# Fitting an antibody to a Cro-like protein

The binder covers a largely hydrophobic surface of a Cro-like protein, where helices and loops lie beside the amino terminus and polar groups offer hydrogen bonds.

Target sequence: MTFNVNRLKAERIAANMTQEEVAERLGKKRTWYAKKESGITNVGVDDLAAIASVLNVTDVSIFFTKNVPETQHLYKKE

Starting antibody Fv: VH: EVQLVQSGAEVKKPGESLKISCKGSGYIFIFYFIGWVRQMPGKGLEWMGMIFPIIDDTYYSEKFKVQVTISADKSISTAYLQWSSLKASDTAMYYCARSENFFKPIYAYWGQGTLVTVSS VL: DIVMTQTPLSLSVTPGQPASISCRSSQSLLNSDGKNLLHWYLQKPGQSPQLLIYEASNRFSGVPDRFSGSGSGTDFTLKISRVEAEDVGVYYCMQTLQVPPTFGQGTKVEIK

Predicted starting complex, target first:
């Protein structure tokens, strides 16, 4: 399983929101959110739940890519 | 409070099937890996596999890949470990454990264990 | 698979004295994010394993500060500054850099 930061960006753009607007709704700095979206810092469970709520995403499975059997590693970055 | 509650001890004969369960509560079940760990009598811990319930993604140790099936029912926050045909060598304690995040199976929370005894 | 080797396999300690357990991996556990993906567990008699130390040196919540972890790459150490009766059990190191995660053989700690 991998977390897709490009999908995170796509959903924010689809919601017509800037990085600053998402961060403000979360009580965070724009740079904090920008680091999540760029993959510099990992998106934690609580972070994903809160971001999905802000972006009105009800099916969080869209952010995950299923591993190809026998060749996947959990800790590899995109 | 995070809790993992496993099904009760089992006494089985070789060739029988078995499905043991691990019910999670106190957290959002689908967001965390559930791993299965075997401990044979008097032996150490062996990682068997894990499941990410949100997308039903499963991982197996090569040793156990064809021996067991790992699954989950998201609607009741329950993970399963299943054998189609038990062997005497499957006699062991089986633990389920929950990861701390998406990216690392660091198991902070453990079930109480399910003792499986397989004897002819 | 990454092989995890613990030494000693058994340790008998006078109460109040320090204890040290070594864990060596067959390859580096240093991840690309700079973290060592090595963790320590204690299994007390008749109990499930409990997390003590994660990512080589971080104490898990509620773990007494007499437990400390150190090391990097392939060599890691768990130290107990003063062993208490409640510290009896089997200690395991575990790597999570690769699937499958693997455990060391365990180190049984007893009180003299």
């Amino acid at each position: 399983m991998t977390f897709n930061v490009n999908r995170l960006k796509a959903e924010r753009i689809a919601a017509n929101m800037t990085q600053e607007e998402v961060a403000e709704r979360l009580g965070k700095k724009r740079t904090w959110y920008a680091k999540k979206e760029s993959g510099i810092t990992n998106v934690g469970v609580d972070d994903l739940a809160a971001i999905a709520s802000v972006l009105n995403v009800t099916d969080v499975s869209i952010f995950f890519t299923k591993n190809v059997p026998e060749t996947q590693h959990l800790y590899k970055k995109e | 409070e995070v809790q993992l509650v496993q099904s009760g001890a089992e006494v089985k004969k070789p060739g029988e099937s078995l499905k043991i369960s691990c019910k999670g509560s106190g957290y959002i079940f689908i967001f965390y890996f559930i791993g299965w760990v075997r401990q044979m009598p008097g032996k150490g811990l062996e990682w068997m596999g894990m499941i990410f319930p949100i997308i039903d993604d499963t991982y197996y140790s090569e040793k156990f890949k064809v021996q067991v099936t790992i699954s989950a029912d998201k609607s009741i926050s329950t993970a399963y470990l299943q054998w189609s045909s038990l062997k005497a060598s499957d006699t062991a304690m089986y633990y389920c454990a929950r990861s701390e995040n998406f990216f690392k199976p660091i198991y902070a929370y453990w079930g109480q264990g399910t003792l499986v005894t397989v004897s002819s | 698979d990454i092989v995890m080797t613990q030494t000693p396999l058994s340790l008998s300690v006078t109460p109040g004295q320090p204890a040290s357990i070594s864990c060596r991996s067959s390859q580096s556990l240093l991840n690309s994010d700079g973290k060592n993906l090595l963790h320590w567990y204690l299994q007390k008699p008749g109990q499930s394993p409990q997390l003590l130390i994660y990512e080589a040196s971080n104490r898990f919540s509620g773990v007494p500060d007499r437990f400390s972890g150190s090391g990097s790459g392939t060599d890691f150490t768990l130290k107990i500054s003063r062993v208490e009766a409640e510290d009896v059990g089997v200690y395991y190191c575990m790597q999570t850099l690769q699937v499958p995660p693997t455990f060391g053989q365990g180190t049984k700690v007893e009180i003299k």

The prefixes H: and L: mark the binder's heavy and light chains, each numbered sequentially; unprefixed residues belong to the target. Each trial edits the reference, the best design so far. All structures and outcomes here are computed predictions, and experiments might tell a different story.

## Trial 1

Q: What happens with H:D56E in CDR-H2 and L:V99F in CDR-L3?

A: The pair underperforms in silico. H:D56 only grazes K66, and L:V99 has no consistent partner. The larger side chains yield no reliable pose, and the old contacts do not explain why.

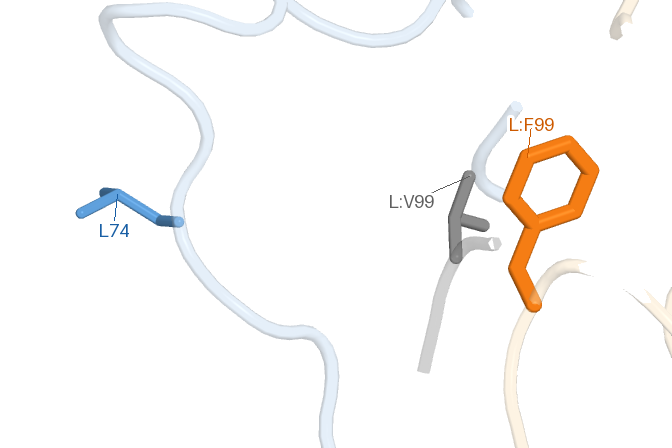
L:V99F is shown near L74, with the old side chain gray, the new one orange and the target blue. Throughout, dashed lines are the polar contacts of just the one model drawn; the discussion ignores those that don't recur across predictions.

## Trial 2

Q: How do two smaller side chains fare, H:F33L in CDR-H1 and H:I54V in CDR-H2?

A: The modelled interface deteriorates. In the reference, H:F33 rests against M1, while H:I54 meets V60, S61 and F64. Trimming both may loosen the hydrophobic fit, but the new contacts are uncertain.

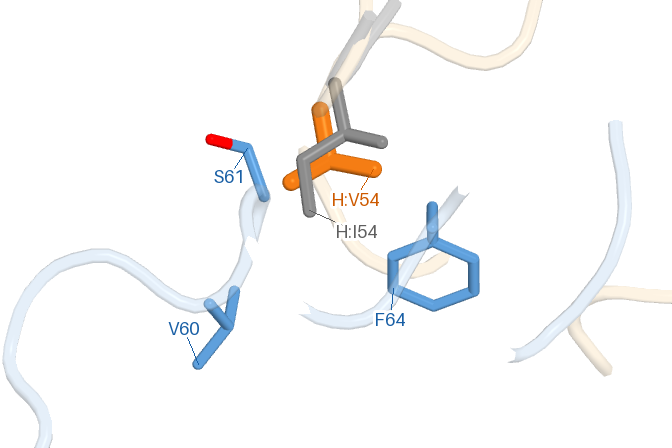
H:I54V is shown beside V60, S61 and F64.

## Trial 3

Q: What if H:I54V is paired with H:D57L?

A: This combination underperforms in silico, with no dependable structure to inspect. H:D57 hydrogen-bonds to the M1 backbone and lies against K66. Leucine's side chain cannot make that bond, a plausible cost, though the edits are not separated.

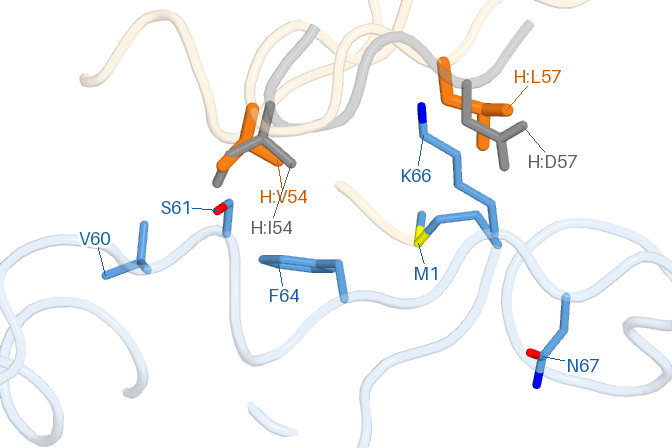
H:I54V and H:D57L appear with M1, V60, S61, F64 and K66.

## Trial 4

Q: What comes of H:F102I in CDR-H3 together with L:V99W?

A: The modelled interface deteriorates, and the binder's placement is uncertain. The H:F102 ring spans G44, V45, L48 and F64, a patch isoleucine may cover poorly. The bulky tryptophan, at a position previously without steady contact, could also contribute.

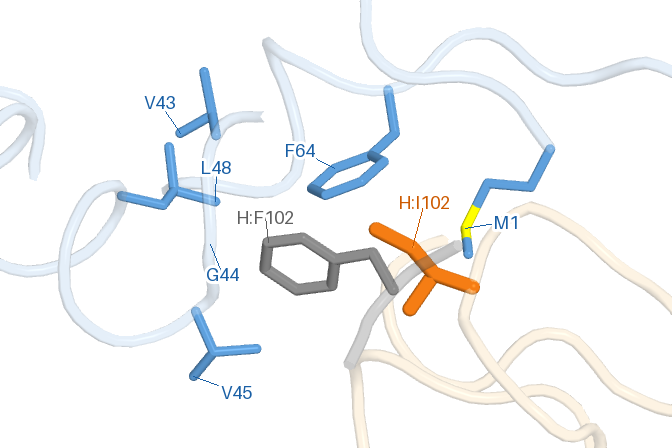
H:F102I is shown among G44, V45, L48 and F64.

## Trial 5

Q: How does CDR-H2 respond to H:I55L and H:Y59F?

A: The variant underperforms in silico. H:I55 touches M1, S61, F64 and K66, and its backbone hydrogen-bonds to K66. H:Y59 hydrogen-bonds to N67 and the M1 backbone. Losing the tyrosine hydroxyl or moving the aliphatic branch could matter, but there is no trustworthy pose to check.

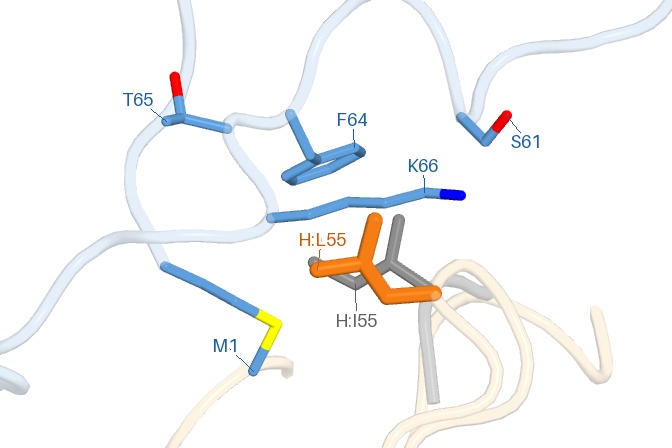
H:I55L appears with M1, S61, F64 and K66.

## Trial 6

Q: What do the neighbouring CDR-H1 edits H:Y32W and H:F33L do?

A: With these, the modelled interface deteriorates, so the start remains the reference. H:Y32 contacts V45 and H:F33 contacts M1; their replacements cannot be placed reliably. Both variants carrying H:F33L fall behind, hinting that M1 prefers the ring, although neither isolates that edit.

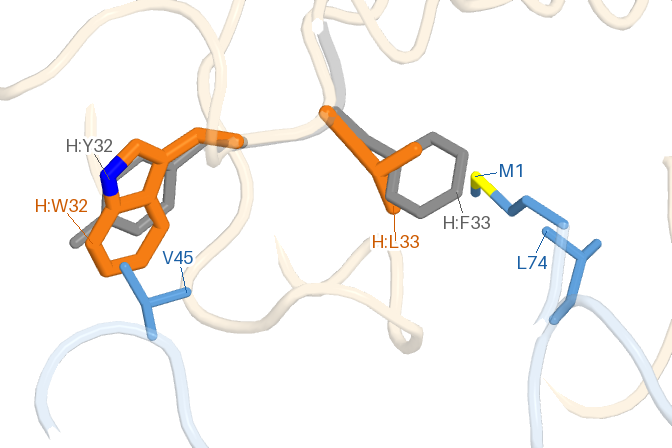
H:Y32W and H:F33L are shown with M1, V45 and L74.

## Trial 7

Q: How does H:I54V fare alongside L:P101F in CDR-L3?

A: The pair outperforms the reference in silico and is carried forward. H:V54 keeps the contacts with V60, S61 and F64, while L:F101 reaches L74, where proline had no steady partner. Elsewhere, H:F31 gains L48 and F64, and H:F102 gains F3. Broader hydrophobic contact may explain the gain. Valine is tolerated here, which casts suspicion on its companion edits in trials 2 and 3.

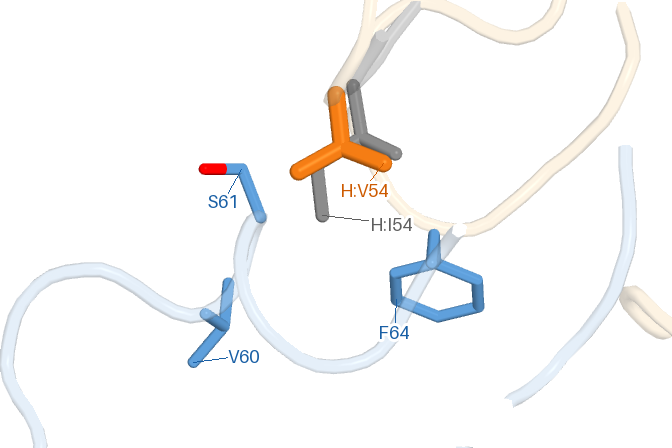
H:I54V appears against V60, S61 and F64.

## Trial 8

Q: What follows from H:F31L in CDR-H1 and H:P105I in CDR-H3?

A: The modelled interface improves greatly, and both edits join the reference. H:L31 retains V45, V60 and F64 but gives up L48, and H:I105 lacks proline's contact with Y75. H:V54 also loses V60, and H:F103 loses V43. These losses do not explain the gain. Leucine might fit more comfortably, or replacing proline might relax the loop.

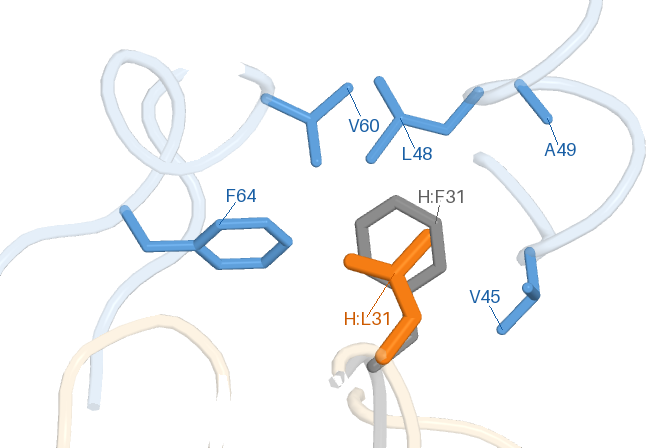
H:F31L is shown with V45, L48, A49, V60 and F64.

## Trial 9

Q: What is the effect of H:L31I with H:F103Y in CDR-H3?

A: The design underperforms in silico by a wide margin. H:I31 holds V45 but loses V60 and F64, perhaps because branching nearer the backbone changes its reach. H:Y103 keeps N42 and adds contact with V43, including a hydrogen bond to its backbone. An added bond does not guarantee a better design.

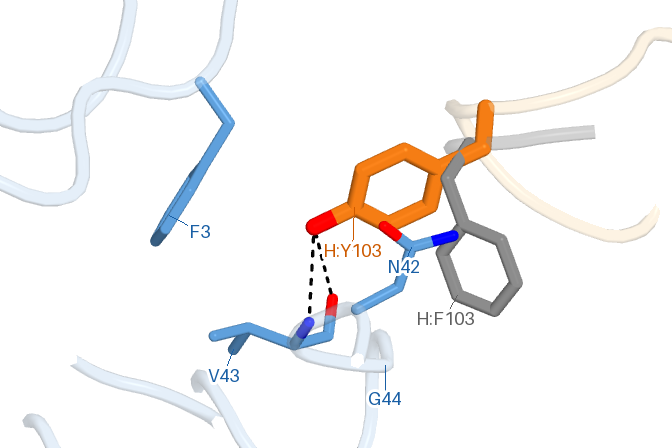
H:F103Y appears beside F3, N42, V43 and G44.

## Trial 10

Q: And if H:F103Y comes with H:F52V in CDR-H2?

A: The modelled interface deteriorates sharply, leaving no convincing pose. In the reference, H:F52 lies against M1 and F64, and H:F103 against N42. Valine may be too short to replace the ring, but H:F103Y, shared with the previous trial, is also suspect.

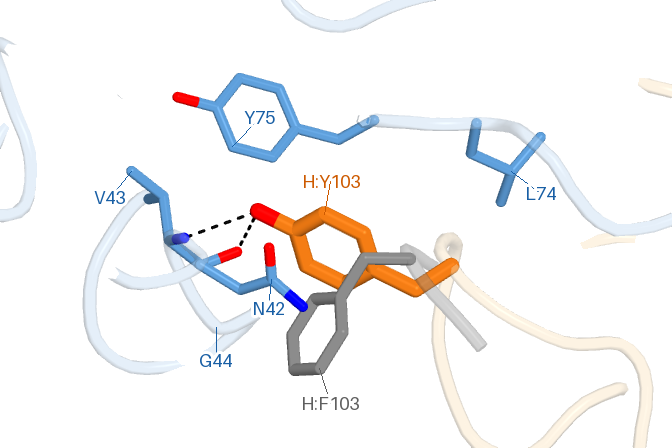
H:F103Y is shown with N42, V43, G44, L74 and Y75.

## Trial 11

Q: Where do H:I28L in CDR-H1 and H:F102Y lead?

A: The variant is about level in silico, and the reference stays. H:I28 merely brushes V45 and A49, and leucine makes no lasting contact. H:Y102 keeps M1, F3, V45 and F64, loses L48 and hydrogen-bonds to the V43 backbone, while H:Y59 gains Q72. Keeping an aromatic ring may preserve most of the fit.

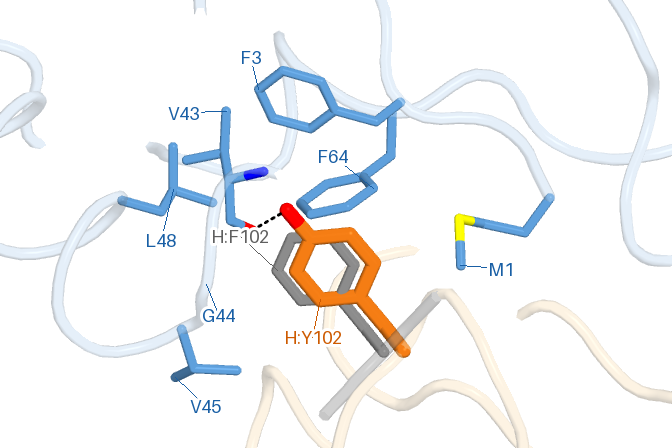
H:F102Y appears among M1, F3, V43, V45, L48 and F64.

## Trial 12

Q: How do H:D57V and H:F102I compare with the reference?

A: They underperform heavily in silico, and the new pose is unresolved. Valine cannot reproduce the H:D57 hydrogen bond to M1, and isoleucine removes the ring that meets M1, F3, V45, L48 and F64. Either loss could be responsible, consistent with trials 3 and 4.

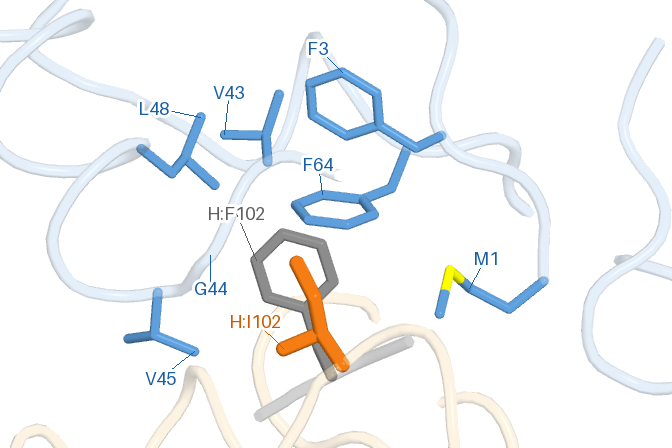
H:F102I is shown with M1, F3, V45, L48 and F64.

## Trial 13

Q: What about two polar replacements, H:D57S and H:I105K?

A: Here the modelled interface deteriorates severely. H:S57 loses aspartate's hold on M1 and K66. Also gone are the H:D56 backbone bond to K66 and the contacts of H:Y59 with N67 and H:L31 with V60. Aspartate's reach and negative charge may suit this lysine-bearing edge. Neither H:I105 nor H:K105 steadily touches the target, though an indirect effect is possible.

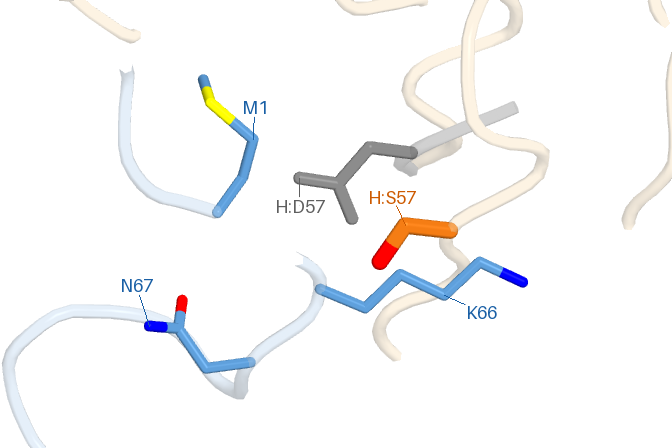
H:D57S appears near M1, K66 and N67.

## Trial 14

Q: What results from L:N31D in CDR-L1 and L:F101Y?

A: The modelled interface is essentially unchanged, and neither edit is kept. Neither position has a steady target contact in the current reference or the variant, which may be why the added charge and hydroxyl matter little.

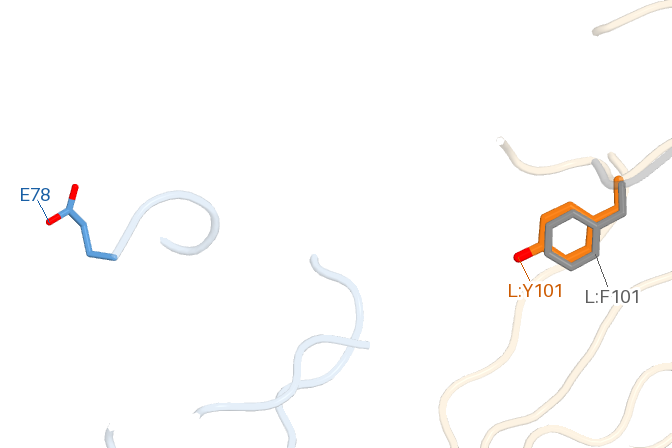
L:F101Y is shown with E78.

## Trial 15

Q: What does the single CDR-H3 edit H:N101D do?

A: It outperforms the reference in silico and is kept. Asparagine has no stable contact, whereas H:D101 meets G44 and V45 and hydrogen-bonds to the V45 backbone. Its carboxylate probably accepts that bond from the backbone NH, anchoring the loop. H:V54 regains V60, H:I55 adds T65 and H:F102 adds V43, while H:Y59 no longer nestles against N67 but keeps its hydrogen bond there.

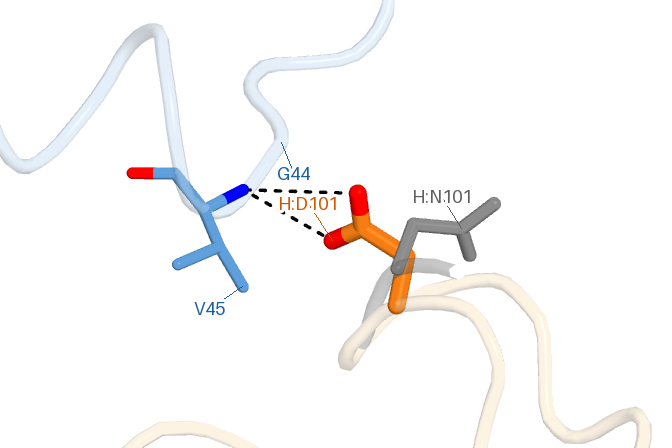
H:N101D appears beside G44 and V45.

## What this target wants

The best design comes from trial 15 and far outperforms the start in silico. It carries H:F31L, H:I54V, H:N101D, H:P105I and L:P101F.

Final sequence: VH: EVQLVQSGAEVKKPGESLKISCKGSGYIFILYFIGWVRQMPGKGLEWMGMIFPVIDDTYYSEKFKVQVTISADKSISTAYLQWSSLKASDTAMYYCARSEDFFKIIYAYWGQGTLVTVSS VL: DIVMTQTPLSLSVTPGQPASISCRSSQSLLNSDGKNLLHWYLQKPGQSPQLLIYEASNRFSGVPDRFSGSGSGTDFTLKISRVEAEDVGVYYCMQTLQVPFTFGQGTKVEIK

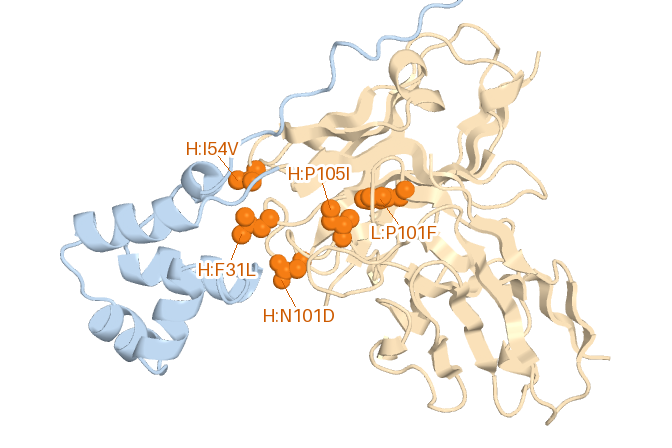
The final complex shows the target in pale blue and the binder in pale orange, with side chains that differ from the start as orange spheres.

The predictions favor a heavy-chain interface with a hydrophobic centre: leucine at H:31 against V45, V60 and F64, aliphatic H:V54 and H:I55 around S61 and F64, and aromatic rings at H:33 and H:52 beside M1. They also favor a ring at H:102, phenylalanine or apparently tyrosine, spanning M1, F3, V45 and F64, with H:Y32 and H:F103 covering V45 and N42.

Around that centre, they favor hydrogen bonds to the target's backbone, from H:D57 and H:Y59 to M1 and from H:D101 to V45. Only H:N101D is tested alone, so the other preferences are inferred from paired edits and contacts.

For predicted binding, the changes to avoid are shrinking the central rings, replacing H:D57 with the neutral side chains tried, enlarging L:V99, and the pairs H:L31I with H:F103Y and H:I55L with H:Y59F.